Researcher: The target is YhcF, a GntR-family DNA-binding transcriptional regulator from Micrococcales.

Target sequence: MGALGLPSEQIAGQLRARILSGGIAAGERVPPVRQLARDLGVATGTVQKAYKQLESEGLLVSRAGGGTRVSAAITAPPVEVLKAARSLAELASGRGLSLDEALAAVRASWPAD

Starting antibody Fv, with heavy (HC) and light (LC) chains each numbered sequentially: VH: QVQLQESGPGLVKPSETLSLTCTVSGFSLGIYEYHWVRQAPGKGLEWLGVIYGDVFYNYNTPFTSRLTISVDTSKNQFSLKLSSVTAADTAVYYCARIIHDDNAHWGQGTLVTVSS VL: EIVLTQSPDFQSVTPKEKVTITCRASQSVEDELHWYQQKPDQSPKLLIKHASESVSGIPSRFSGSGSGTDFTLTINSLEAEDAATYYCQQDKDAPLTFGQGTKLEIK

Backbone model:
């Protein structure tokens, strides 16, 4: 207990979730590091670390002098699949299921061929 | 071309919640910054807060207990709620993109009067 | 929070004259200081960005100078349509802040 949550991990986690859910489209520009750090009240290094982590995961791409964007190679699931996933997450969370329990339900429900 | 338009009730009773919506057209909310700013009659401009899409937000310190900003991505809108209003909250409310690559973009503003 | 203090609060001016408005920041904002014009019943309109950079569509009679804590907006040959309230604004640090405004009227 006593482990501190890193602001960098929270920033990266929020962006990752939105990129993978299609909430931020492929090719979209993310905020400049200095501007986001200013508005969140965190050090610029904290935002830089989050962006570097997402780059290492293939979710963001940087250009010299041109800013950082969501990778054009990202393929978001169809909108209807994303809506169904949100509905499931809300229902499962409201019933006290963990993420792993919700994923197990999806796996068990997956159609067999 | 980014365009912003504020909408909502122009009259709110004391102690109730002021609620406004900004509709953004010509550009997706994405993860771009949008601000709320207000101006009491005959007074200067006061920054209320900022959002980055539905992901990040921050509020000016005096408003942290009363202000909520929310986003409806399906409608490309974001909203302001200010609870427990008094006459001091009477103002013209603006949504805006304050500074970016080429210019600033402000809505036309909407007057909200707090009165019995 | 960074306080911006403008001078003067009010000025009555004859057309064709040069007008100077100052803005002093309580701490350095580097060049993150911007100038807005607001006419009655209108939203603010950006005039000058980053202390001295021109904005597309703004008449060349508007210019800005300064850095750090002391900034100046200059209108080199005032026109009747320039009657308005002028604000400086900083975005170096949150919260974003504005000066108290300078109202210009035409004699």
């Amino acid at each position: 207990m006593g482990a501190l949550g890193l602001p960098s991990e929270q920033i990266a986690g929020q962006l990752r979730a939105r990129i993978l859910s299609g909430g931020i489209a492929a090719g979209e520009r993310v905020p400049p590091v200095r501007q986001l750090a200013r508005d969140l009240g965190v050090a610029t290094g904290t935002v830089q670390k989050a962006y570097k982590q997402l780059e290492s995961e293939g979710l963001l791409v940087s250009r010299a002098g041109g800013g950082t964007r969501v990778s054009a190679a990202i393929t978001a699931p169809p909108v209807e699949v994303l809506k169904a996933a949100r509905s499931l997450a809300e229902l499962a969370s409201g019933r006290g299921l963990s993420l792993d329990e919700a994923l197990a339900a999806v796996r068990a429900s997956w159609p067999a061929d | 071309q980014v365009q912003l338009q504020e909408s909502g009730p122009g009259l709110v009773k004391p102690s109730e919640t002021l609620s406004l919506t900004c509709t953004v057209s010509g550009f997706s909310l994405g993860i771009y910054e949008y601000h709320w700013v207000r101006q009491a009659p005959g007074k200067g401009l006061e920054w209320l807060g900022v959002i980055y899409g539905d992901v990040f937000y921050n509020y000016n310190t005096p408003f942290t207990s009363r202000l909520t900003i929310s986003v409806d991505t399906s409608k490309n809108q974001f909203s302001l709620k200010l609870s427990s209003v008094t006459a001091a909250d009477t103002a013209v409310y603006y949504c805006a993109r304050i500074i970016h690559d080429d210019n600033a973009h402000w809505g036309q503003g909407t007057l909200v009067t707090v009165s019995s | 929070e960074i306080v911006l203090t403008q001078s003067p609060d009010f000025q009555s001016v004859t057309p064709k004259e040069k007008v100077t408005i100052t803005c002093r920041a309580s701490q350095s904002v580097e060049d993150e200081l911007h100038w807005y014009q607001q006419k009655p019943d209108q939203s603010p309109k950006l005039l000058i960005k980053h202390a001295s950079e021109s904005v597309s569509g703004i008449p060349s009679r508007f210019s800005g100078s300064g850095s750090g804590t002391d900034f100046t907006l200059t209108i080199n040959s005032l026109e009747a349509e320039d009657a308005a309230t002028y604000y400086c604004q900083q975005d170096k640090d949150a919260p974003l802040t504005f000066g108290q405004g300078t109202k210009l009227e035409i004699k």

Modeller: All structures and binding changes here are predicted, not measured.

Researcher: Before I put LC D91G on the order sheet, is it expected to hurt binding?

Modeller: No, it's predicted to help. The CDR-L3 aspartate meets target R38 through packing, a salt bridge and a backbone hydrogen bond, whereas glycine only grazes it. Those losses don't explain the gain, though glycine may let the loop settle more comfortably. The mutation carries forward.

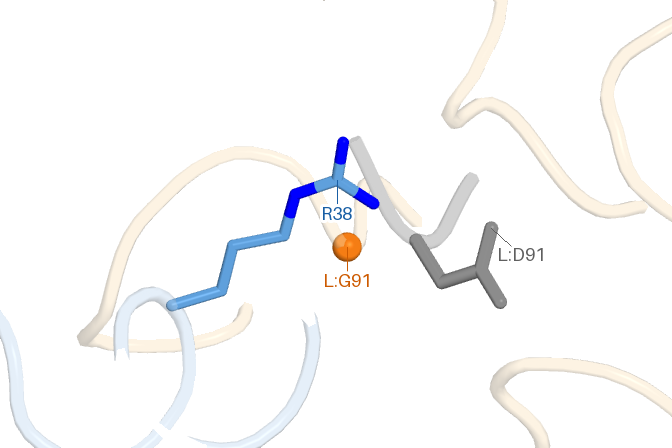
LC D91G beside target R38, with the old side chain gray, the new residue orange and the target blue. In every panel, a dashed line is a polar contact in that particular model; the text follows the consensus of the predictions, so the two can differ.

Researcher: Assume HC D101N is added. Is binding predicted to drop?

Modeller: Yes, sharply. This CDR-H3 aspartate has no consistent contact with the target, yet with asparagine the antibody can't be placed reliably. The charge may support the loop's shape, but the contacts give no answer.

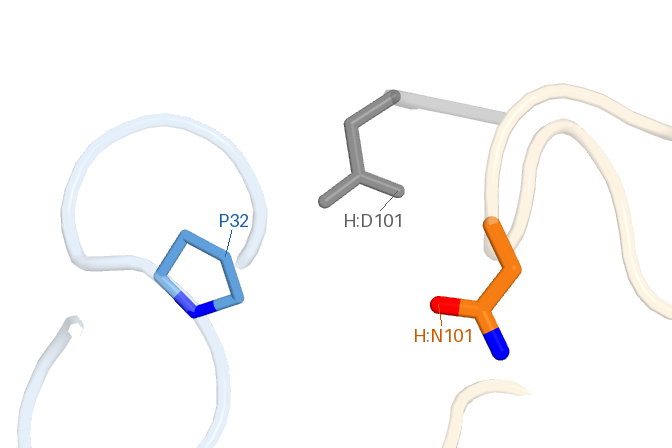
HC D101N overlaid on the earlier pose, near target P32.

Researcher: Up, down or flat: how does HC V50T affect predicted binding?

Modeller: Far down. In CDR-H2, valine rests against target D39, and the threonine variant has no dependable bound structure. The two are similar in size, so the site probably prefers a nonpolar surface to a hydroxyl.

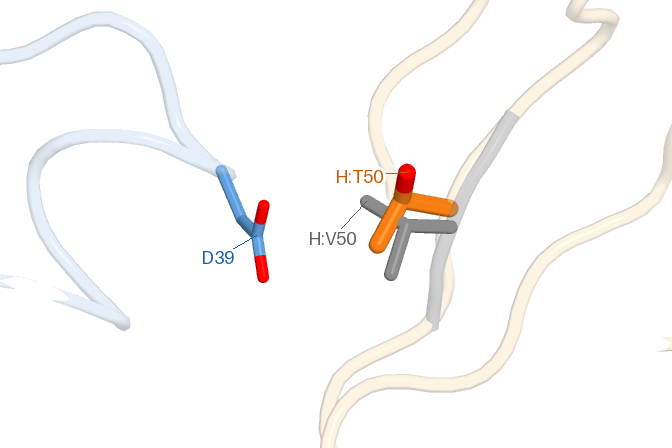
HC V50T overlaid on the earlier pose, beside target D39.

Researcher: Would HC I31F help or hurt the modelled interaction?

Modeller: Hurt. The CDR-H1 isoleucine lies against target I24 and P31. Phenylalanine keeps both and reaches target L15, while backbone hydrogen bonds appear from HC Y57 to target M1 and from LC G91 to target R38. The added contacts leave the decline unexplained; perhaps the ring fits awkwardly.

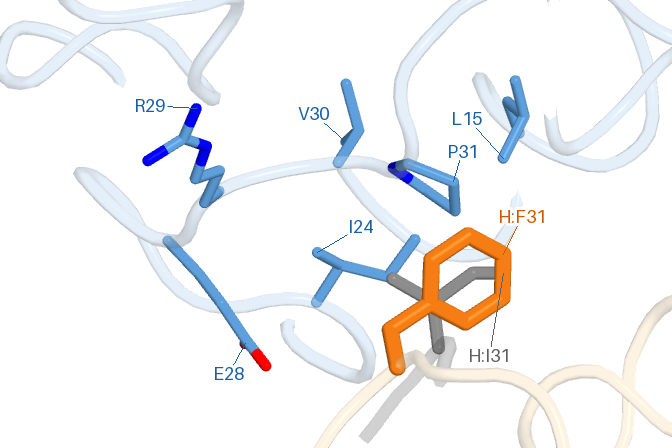
HC I31F among target L15, I24 and P31.

Researcher: Before I order HC Y32R, is it expected to hurt binding?

Modeller: No, predicted binding improves. This CDR-H1 tyrosine only brushes target E28 and R29, and arginine only brushes E28. Elsewhere, the backbones of HC I31, HC D54 and LC G91 gain hydrogen bonds to target E28, R18 and R38, respectively. A positive charge near the target's glutamate may help seat the antibody. It joins LC D91G in the best design so far.

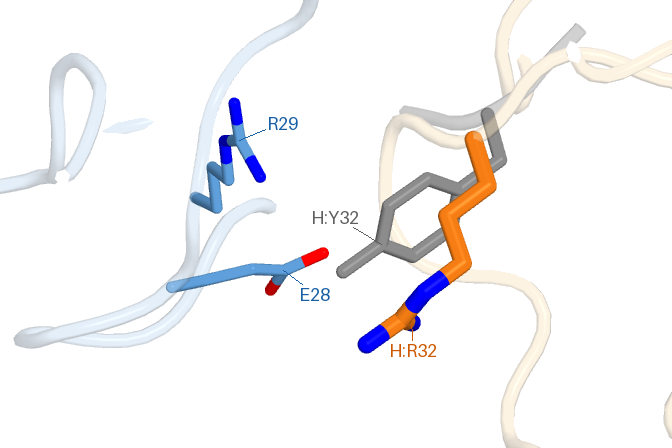
HC Y32R beside target E28 and R29.

Researcher: Suppose the next step is HC Y52I. Does predicted binding drop?

Modeller: Yes, steeply. The CDR-H2 tyrosine packs against target P31, L36 and D39 and hydrogen-bonds to target Q35 and D39. Isoleucine yields no trustworthy placement, plausibly because it offers neither the broad ring nor the hydroxyl.

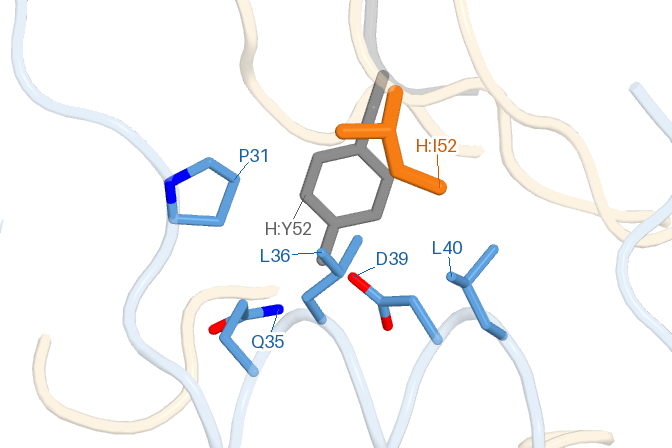
HC Y52I among target P31, Q35, L36 and D39.

Researcher: Up, down or flat for LC A94Y?

Modeller: Down by a wide margin, the prediction says. This CDR-L3 alanine lightly touches target R38 and D39. With tyrosine the binding arrangement becomes uncertain, suggesting too little room for a ring.

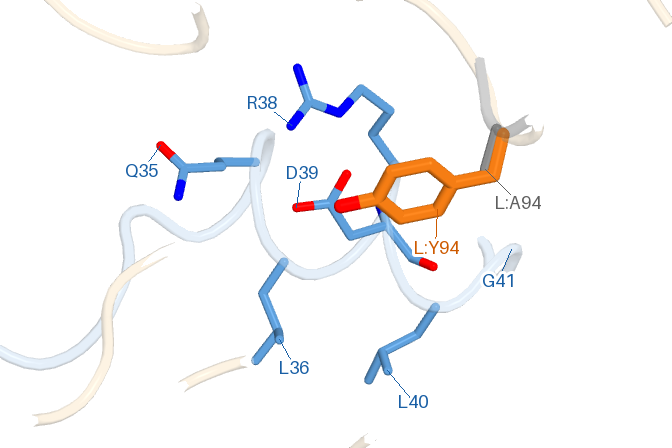
LC A94Y overlaid on the earlier pose, near target R38 and D39.

Researcher: Would HC D101V help or hurt?

Modeller: It's predicted to hurt. In the best design so far, the aspartate just reaches target P32, while valine makes no lasting contact. Both asparagine and valine remove the charge and fare worse, which suggests an indirect role for it.

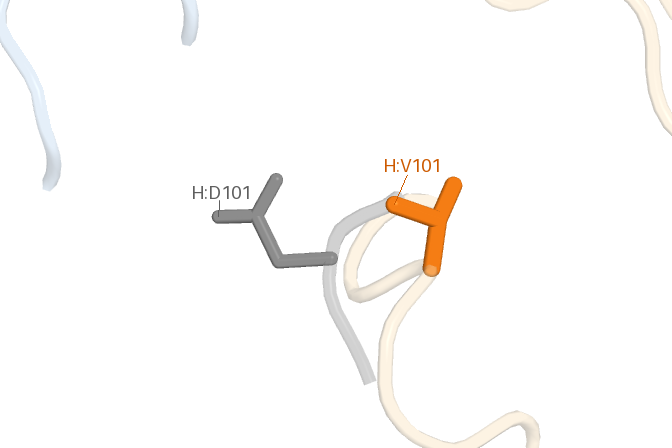
HC D101V with the old binder overlaid on the new pose, and no target residue close enough to draw.

Researcher: Before HC Y52L goes on the order sheet, does it hurt?

Modeller: Yes, predicted binding suffers badly. Leucine gives no reliable complex. It is hydrophobic, but probably can't reproduce tyrosine's fit against target P31 and L36, and its side chain can't hydrogen-bond to target Q35 or D39. Isoleucine shares those shortcomings.

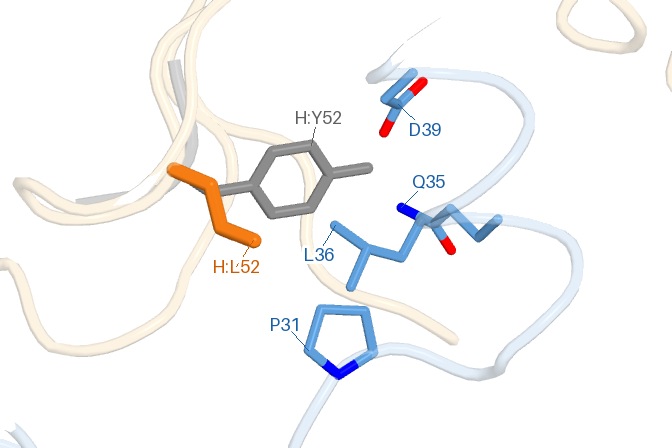
HC Y52L among target P31, Q35, L36 and D39.

Researcher: Assume HC V50W is introduced. Is binding predicted to fall?

Modeller: Yes, a long way. Valine fits against target D39, but tryptophan leaves the docking unresolved, probably through crowding. Taken with threonine, this suggests the side chain must be both compact and nonpolar.

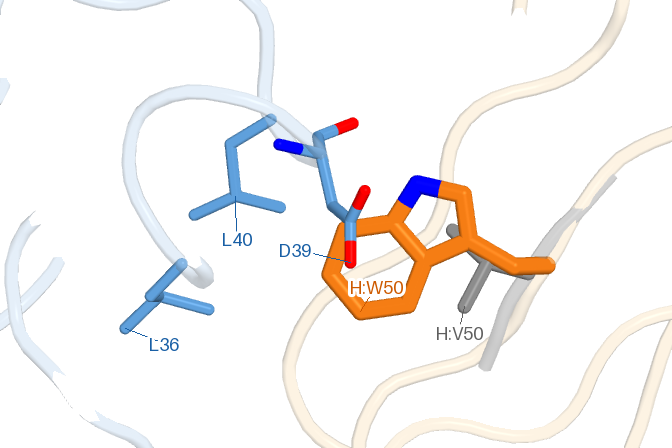
HC V50W overlaid on the earlier pose, near target L36, D39 and L40.

Researcher: Does HC N58R send predicted binding up, down or leave it flat?

Modeller: Down. The CDR-H2 asparagine hydrogen-bonds to the backbone of target D39. Arginine keeps that bond and adds packing there, so the contacts don't account for the loss. A long, flexible side chain may cost more to hold in place.

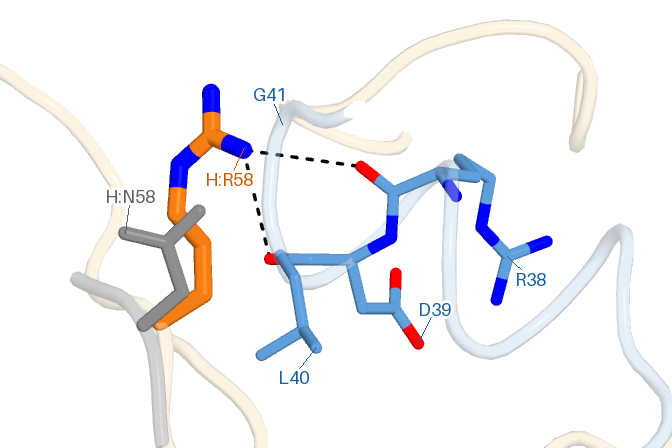
HC N58R beside target R38, D39, L40 and G41.

Researcher: Would HC I99S help or hurt the interaction?

Modeller: Help, according to the prediction. The CDR-H3 isoleucine has no persistent target contact, while serine skims target Q35 and R38. HC Y52 gains packing and a hydrogen bond to the backbone at target Q35, and HC E33 trades its hydrogen bond to that residue for packing. The backbone bonds from HC I31 to target E28 and LC G91 to target R38 disappear. A smaller side chain may let the loops close around target Q35. Serine is kept.

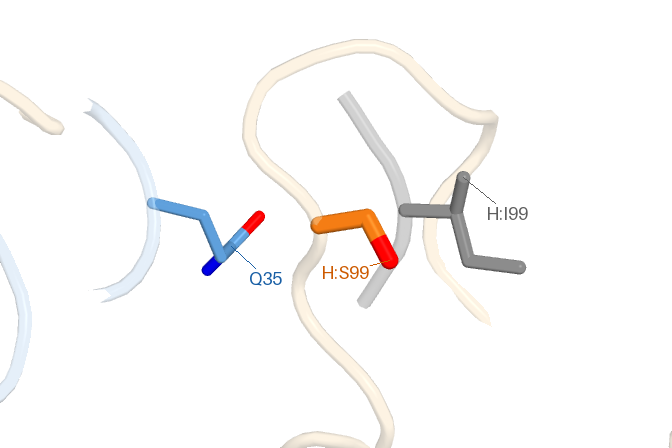
HC I99S beside target Q35.

Researcher: Before I order HC S99D, should I expect it to hurt?

Modeller: Yes, computed binding is much weaker. Serine sits at the fringe of target Q35 and R38, and aspartate gives no convincing bound arrangement. Since serine also beats isoleucine, this spot seems to favor something small and uncharged.

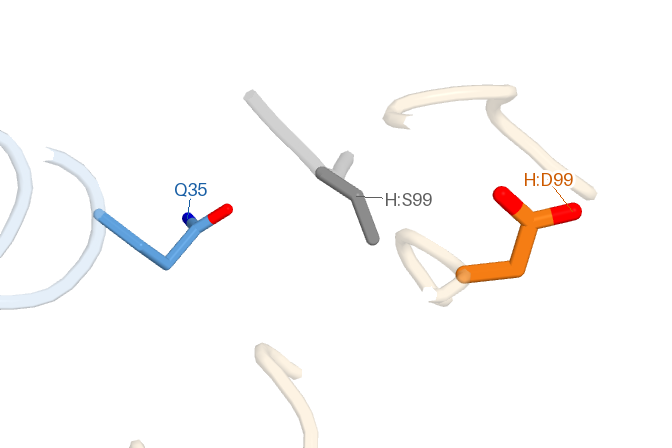
HC S99D overlaid on the earlier pose, beside target Q35.

Researcher: Assume this step introduces LC L96Y. Is binding predicted to drop?

Modeller: No, it's predicted to stay about level. The CDR-L3 leucine leans on target R38. Tyrosine instead packs against and hydrogen-bonds to target D39, and bonds to the backbones of both residues. HC E33 regains its bond to target Q35, while HC N58 and LC E32 gain packing against target A3 and R38, respectively. However, HC Y52 loses its packing and backbone bond at target Q35, and HC I98 loses its backbone bond to target R38. The changes may cancel, and leucine stays.

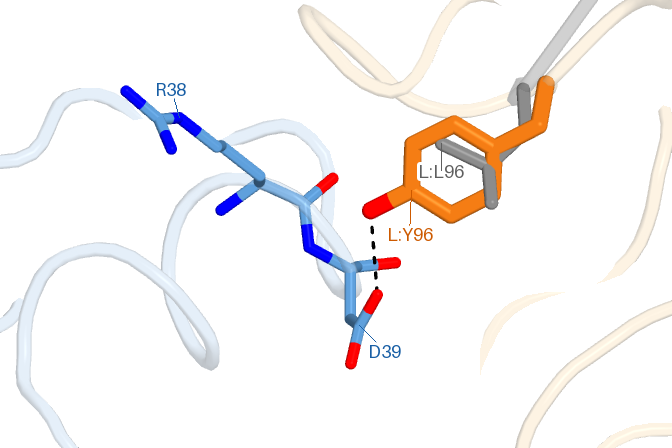
LC L96Y beside target R38 and D39.

Researcher: Up, down or flat: what is predicted for HC E33T?

Modeller: Sharply down. The CDR-H1 glutamate lies against target Q35, and with threonine the complex can't be modelled with confidence. Threonine may be too short to reach, though its branching or lack of charge could also matter.

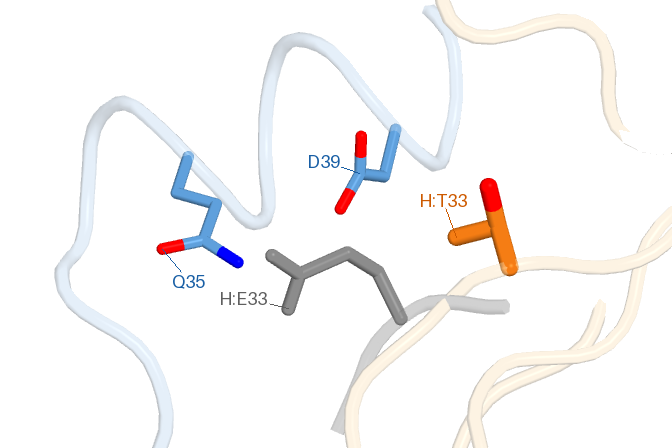
HC E33T overlaid on the earlier pose, near target Q35 and D39.

Researcher: Which design is best overall?

Modeller: LC D91G + HC Y32R + HC I99S. It is predicted to bind far better than the start, with moderate confidence in the interface.

Its sequence: VH: QVQLQESGPGLVKPSETLSLTCTVSGFSLGIREYHWVRQAPGKGLEWLGVIYGDVFYNYNTPFTSRLTISVDTSKNQFSLKLSSVTAADTAVYYCARISHDDNAHWGQGTLVTVSS VL: EIVLTQSPDFQSVTPKEKVTITCRASQSVEDELHWYQQKPDQSPKLLIKHASESVSGIPSRFSGSGSGTDFTLTINSLEAEDAATYYCQQGKDAPLTFGQGTKLEIK

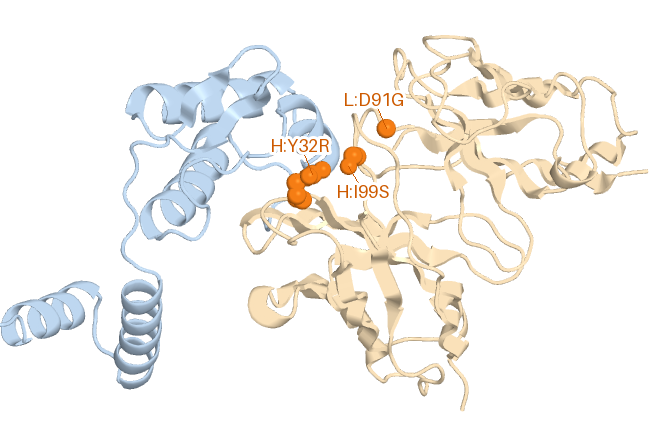
The final complex, with the target pale blue, the binder pale orange and the changed side chains as orange spheres.

Researcher: What does this target want from a binder?

Modeller: The predictions favor an interface centered on CDR-H2. HC Y52 supplies a ring and hydroxyl around target P31, Q35, L36 and D39, with compact, nonpolar HC V50 and short, polar HC N58 also meeting target D39. HC F56 covers a hydrophobic patch including target I11, L15, L36 and L40, while HC D54 and LC E32 form salt bridges with target R18 and R34, respectively, though no mutation tests those three positions.

Around that core, they favor isoleucine at HC 31, arginine at HC 32, glutamate at HC 33 and aspartate at HC 101, with small, uncharged residues at HC 99, LC 91 and LC 94. LC 96 accepts leucine or tyrosine. They disfavor aliphatic replacements for HC Y52, polarity at HC 50, negative charge at HC 99, and extra bulk at HC 31, HC 50, HC 58 or LC 94, even where it adds contacts.